# Shaping a nanobody against a DZANK-type domain

The target is a DZANK-type domain-containing protein from Paenibacillus, and the binder is a 124-residue nanobody.

Target sequence: MSDKKKEKLVCVRCGFVTDDSDNYCIDCGAPLKNKCTKKASPLHGGCSKLNKPEAKYCAACGEKTTFHVWGLL

Starting nanobody: QVQLQESGGGLVQAGGSLRLSCAASGRTDSINNYGWFRQAPGKEREFVAAIAWRSGNAYDADSVKGRFAISRDNAKNTVYLQMNSLKPEDTAVYYCAAFARPATTLRESDYDYWGQGTQVTVSS

Residues are numbered sequentially along each chain, not by an antibody convention. Structures and effects on binding are computed, not measured, and reflect how a structure predictor judges the interface.

The starting design sits across two target strands, L9 to V10 and G15 to V17, and neighboring loops. In CDR1, N32 and N33 hydrogen-bond to target backbone. In CDR2, A52, N57 and Y59 cover the second strand. In CDR3, F99, P102 and L106 meet largely nonpolar surface, T104 pairs its backbone with that of target V10, and R107 forms a salt bridge with target E7.

## 1. N32->Y

Binder N32, in CDR1, hydrogen-bonds to the backbone of target V12 and rests against C14 and G15. The substitution is predicted to boost binding, and the variant becomes the current lead.

The tyrosine only grazes target V12. Binder S55 and N57 gain hydrogen bonds to the target's C14 backbone, while bonds to its G15 and V17 and a contact with V10 disappear. Any benefit probably comes from the shifted pose.

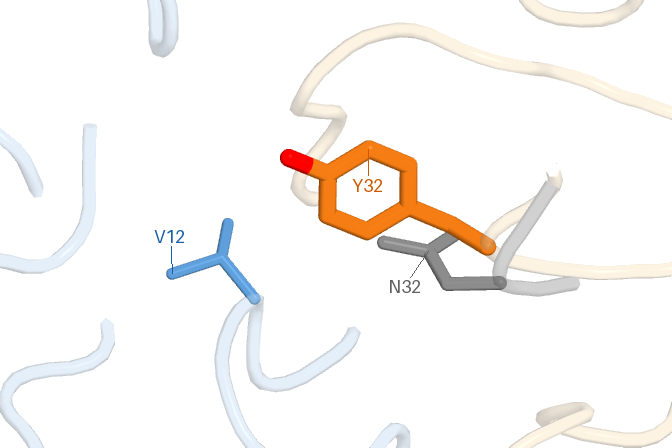
N32->Y near target V12, with the old binder laid onto the new pose; the old side chain is gray, the new one orange and the target's residues blue. These views use one predicted model apiece and draw its polar contacts as dashes; the text goes by what most predictions agree on, which may be fewer bonds.

## 2. N57->W + T104->V

Binder N57 touches target F16 and hydrogen-bonds to D27 and the C14 backbone. Binder T104 pairs with target V10 and touches P53 and F67. The variant ranks far lower and is dropped.

The model cannot place it reliably. Both substitutions remove a small polar side chain, but their effects cannot be separated.

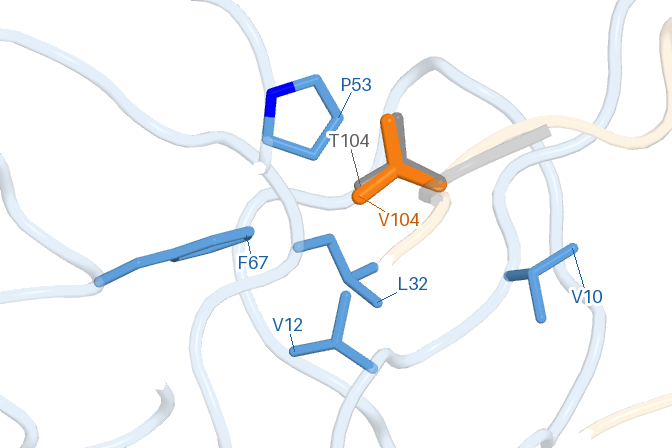
T104->V with target V10, V12, L32, P53 and F67.

## 3. T104->Y

Binder T104, in CDR3, meets only target V10, P53 and F67. Tyrosine here is predicted to be advantageous and is carried forward.

It keeps those contacts, reaches target K33, N34, L50 and K52, and hydrogen-bonds to the backbones of N34 and N51. The ring likely fills space that threonine leaves open, with its hydroxyl finding polar partners at the far end.

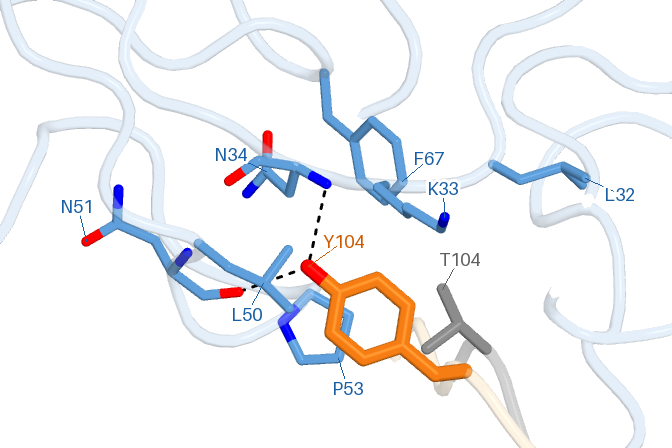
T104->Y among target K33, N34, L50, N51, P53 and F67.

## 4. Y32->K + N33->Q + F99->R

Binder Y32 brushes target V12 and L72, while binder N33 and F99 have no lasting contacts. This combination ranks higher and becomes the current lead.

Binder Q33 hydrogen-bonds to the target's G15 backbone, R99 lies against target V10, and K32 skims target V12 through G15. CDR2 gives up its bonds to target C14 and gains contact with F16 and K8. Longer, flexible side chains may reach the strands more easily, but no single substitution can be credited.

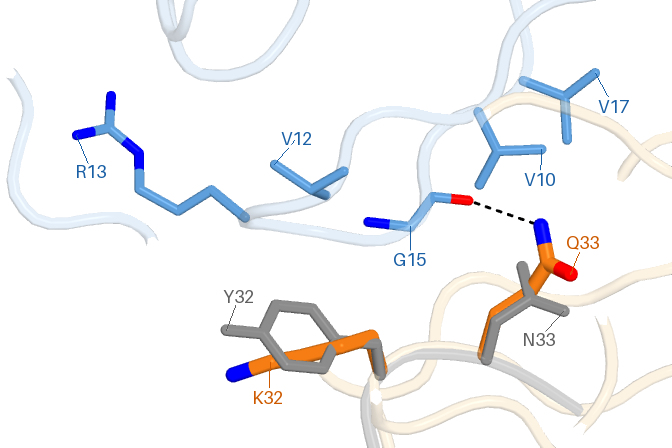
Y32->K and N33->Q near target V10, V12, R13, G15 and V17, with the old binder laid onto the new pose.

## 5. N57->R

Binder N57, in CDR2, now touches just target F16. Predicted binding is essentially unchanged, so the current lead stays.

Arginine keeps that contact and adds a salt bridge with target D27. Surface charge pairs often gain little because both partners must shed water, which may be the case here.

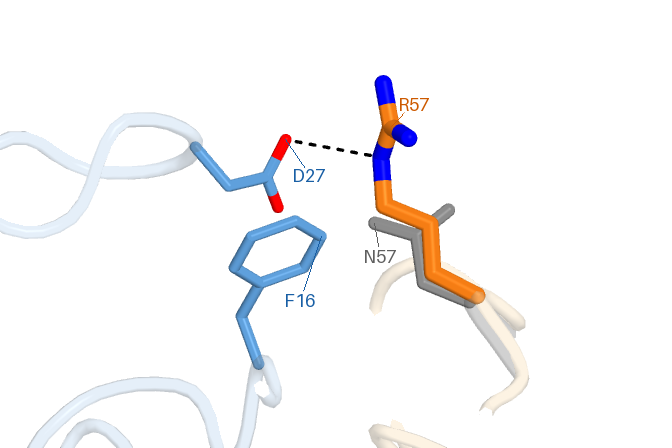
N57->R beside target F16 and D27.

## 6. R99->Q + P102->I + Y104->T

In CDR3, R99 touches target V10, P102 meets target V12, P53 and L73, and Y104 extends to the target's N34 and N51 backbones. Together the substitutions are predicted to diminish binding and are not kept.

Isoleucine retains proline's partners, but glutamine leaves target V10, and threonine keeps only target V10, P53 and F67. Binder Q33 also loses its hydrogen bond. The reduced reach at 104 is a plausible contributor.

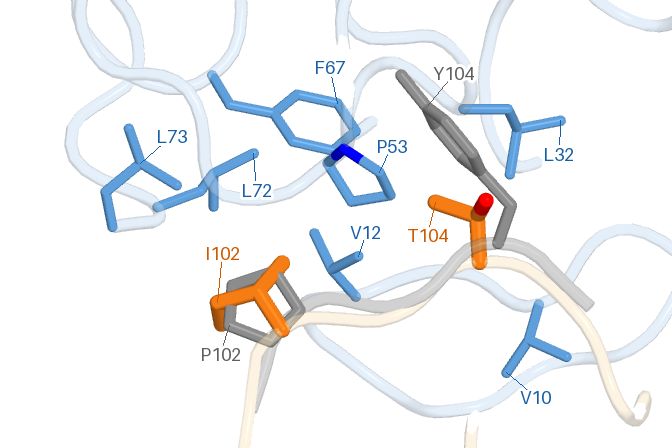
Y104->T and P102->I with target V10, V12, P53, F67 and L73.

## 7. Q33->V + R99->Q + Y104->T

Binder Q33 bonds to the target's G15 backbone, R99 touches target V10, and Y104 spans the site around target P53. The prediction is a large loss of binding, and the variant is discarded.

Valine touches target G15, but its side chain cannot hydrogen-bond. Q99 hardly reaches target V10, and T104 lacks tyrosine's extra bonds. Weakening CDR1 and CDR3 together probably compounds the cost.

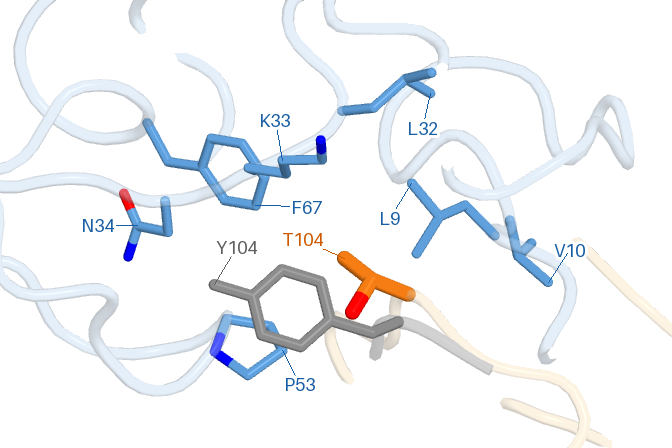
Y104->T with target V10, K33, N34, P53 and F67.

## 8. N57->R + T105->N

Binder N57 lies against target F16, and binder T105, in CDR3, against target E7. The pair is predicted to boost binding, and both substitutions enter the current lead.

R57 contacts target F16 and forms the salt bridge with D27. N105 stays on target E7 and adds a hydrogen bond to the K8 backbone. Since arginine alone is neutral in variant 5, the gain likely comes from asparagine, perhaps with arginine's help.

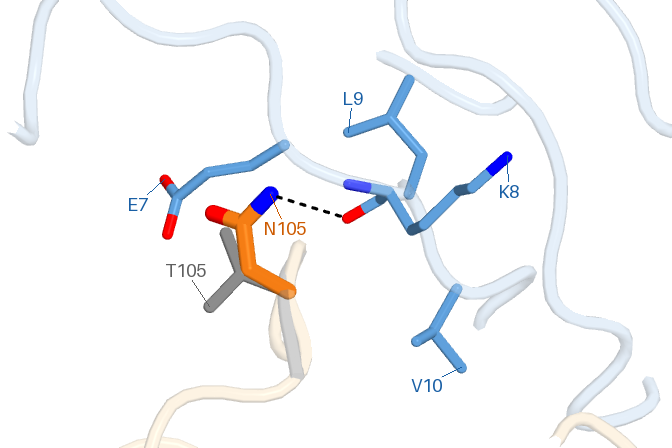
T105->N alongside target E7, K8, L9 and V10.

## 9. K32->T + Y59->Q + R107->D

Binder K32 skims target V12 through G15, Y59 covers target K8 and V17, and R107 pairs with target E7. This variant falls far below the current lead in rank and is set aside.

T32 and D107 make no stable contact, and Q59 keeps only target V17. Binder Q33 and R99 lose their partners too. Aspartate could be repelled by target E7, though its share of the loss is unknown.

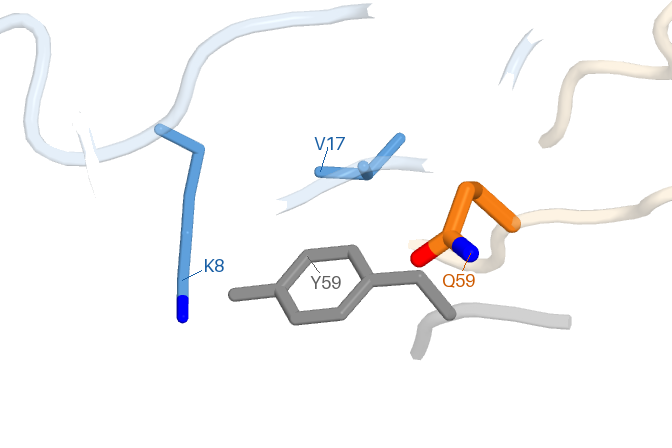
Y59->Q next to target K8 and V17.

## 10. P102->I

Binder P102 sits against target V12, P53 and L73. Isoleucine is predicted to be damaging, so proline stays.

The new side chain keeps these partners and adds target F67, so contacts do not explain the result. Proline's rigid ring may help hold CDR3 in shape.

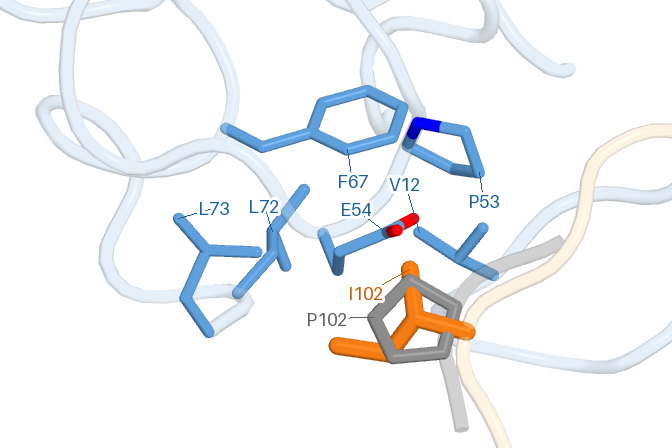
P102->I among target V12, P53, F67 and L73.

## 11. Y104->T

Binder Y104 contacts target K33, N34, L50, K52, P53 and F67, and bonds to the V10, N34 and N51 backbones. Restoring threonine ranks lower, and tyrosine is retained.

Only target V10, P53 and F67 remain in contact, and binder R107 loses its salt bridge. This mirrors variant 3 and supports the inference that tyrosine's reach matters.

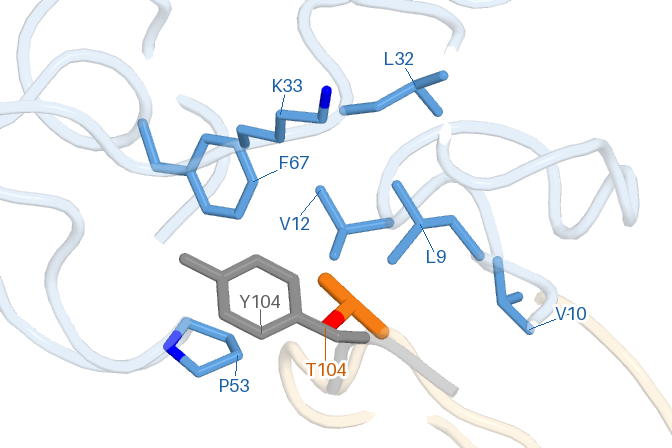
Y104->T with target V10, L32, K33, P53 and F67.

## 12. Q33->E

Binder Q33 hydrogen-bonds to the backbone of target G15. Glutamate is predicted to diminish binding sharply and is not adopted.

E33 merely grazes target V10, while binder A52 and R99 lose their contacts. Glutamate has nearly glutamine's shape, but is charged and lacks the amide hydrogens. That suggests the site needs a hydrogen-bond donor for a backbone carbonyl.

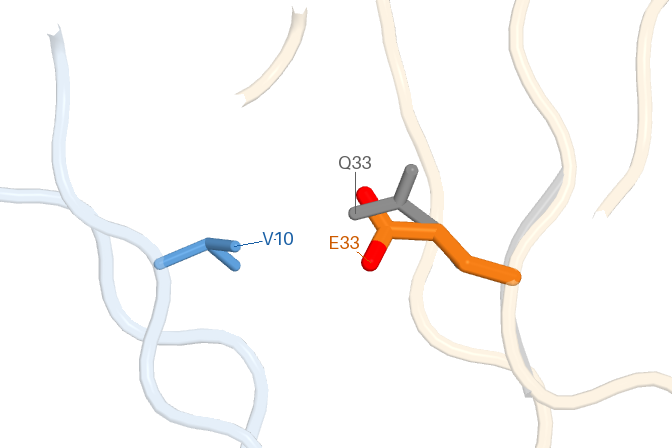
Q33->E near target V10, with the old binder laid onto the new pose.

## 13. N105->I

Binder N105 touches target E7 and bonds to the K8 backbone. With isoleucine the design ranks much lower, leaving the current lead in place.

No dependable binding arrangement emerges. Threonine also lacks that bond yet allows a defined pose, so the trouble may be a bulkier, wholly nonpolar side chain beside charged target residues.

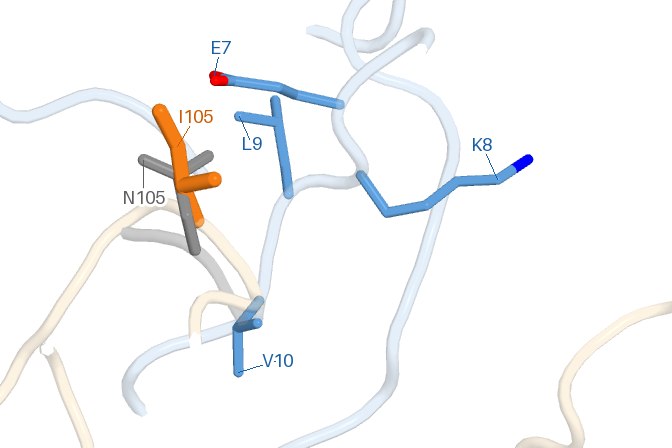
N105->I alongside target E7, K8, L9 and V10.

## 14. Y59->L

Binder Y59, in CDR2, lies across target K8 and V17. Leucine is predicted to be severely damaging and is rejected.

It holds target V17 but loses K8, as glutamine does in variant 9. A broad ring probably suits both the valine and the lysine's long carbon chain. Still, variant 3 improves while losing the K8 contact, so that loss alone is an incomplete explanation.

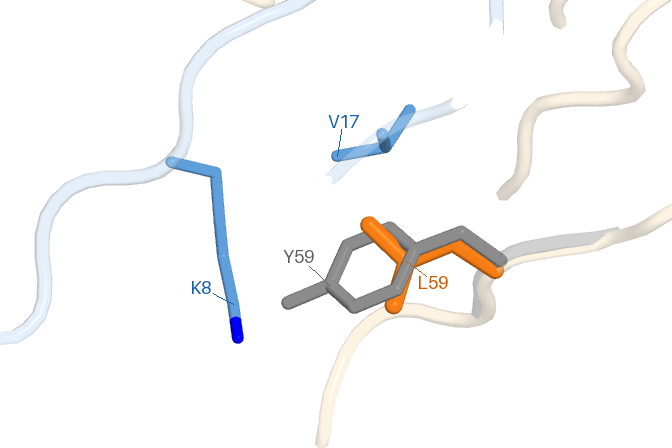
Y59->L next to target K8 and V17.

## 15. Q33->S + Y104->V

Binder Q33 and Y104 both hydrogen-bond to target backbone, the first at G15 and the second at V10, N34 and N51. Predicted binding drops steeply, and neither substitution is kept.

Serine makes no lasting contact. Valine keeps the pairing with target V10 and touches L9, P53 and F67, but misses N34 and N51. Both side chains seem too short, though the loss cannot be divided between them.

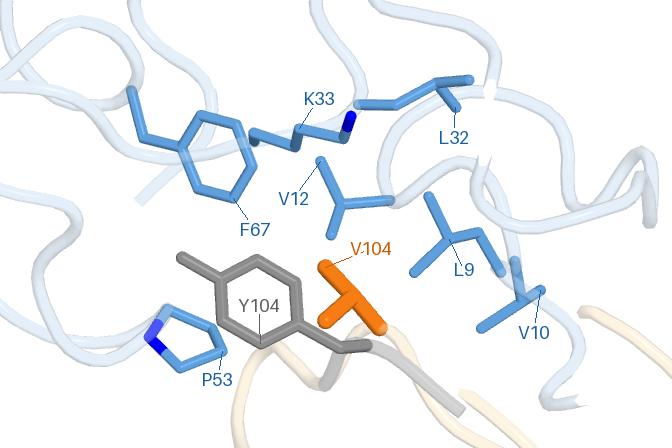
Y104->V with target L9, V10, P53 and F67.

## 16. K32->Q + Y59->M

Binder K32 lightly touches target V12 through G15, and binder Y59 rests on target K8 and V17. The variant ranks far lower, so the current lead stands.

Its position on the target is too uncertain to assign contacts. Losing the ring at 59 would fit variant 14, but the change at 32 may also matter.

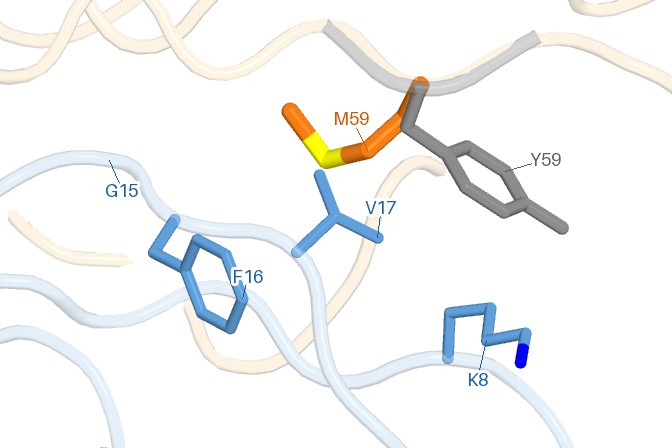
Y59->M near target K8, G15, F16 and V17, with the variant laid onto the earlier design's pose.

## The final design and what the target wants

The best design is variant 8, which ranks far higher than the start and has a confidently predicted interface. It carries N32->K + N33->Q + N57->R + F99->R + T104->Y + T105->N.

Final nanobody: QVQLQESGGGLVQAGGSLRLSCAASGRTDSIKQYGWFRQAPGKEREFVAAIAWRSGRAYDADSVKGRFAISRDNAKNTVYLQMNSLKPEDTAVYYCAARARPAYNLRESDYDYWGQGTQVTVSS

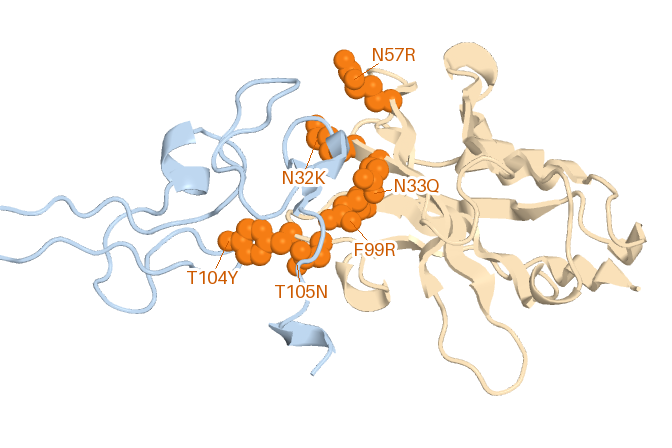
The whole final complex, with the target pale blue, the binder pale orange and side chains that differ from the start as orange spheres.

The predictions favor side chains that reach the target's exposed backbone: glutamine at binder 33 for target G15, asparagine at 105 for target K8, and tyrosine at 104, which covers target P53 and F67 while bonding to N34 and N51. They also favor an aromatic ring at binder 59, over target K8 and V17, and proline at 102.

Evidence is thinner elsewhere. Binder K32 and R99 arrive only in combination, R57 is merely tolerated alone, and R107 is changed only alongside other residues. Binder A52 and L106 contact the target but are untested.

The predictions argue against glutamate at binder 33, small side chains at 104, isoleucine at 102 or 105, and removing the ring at 59.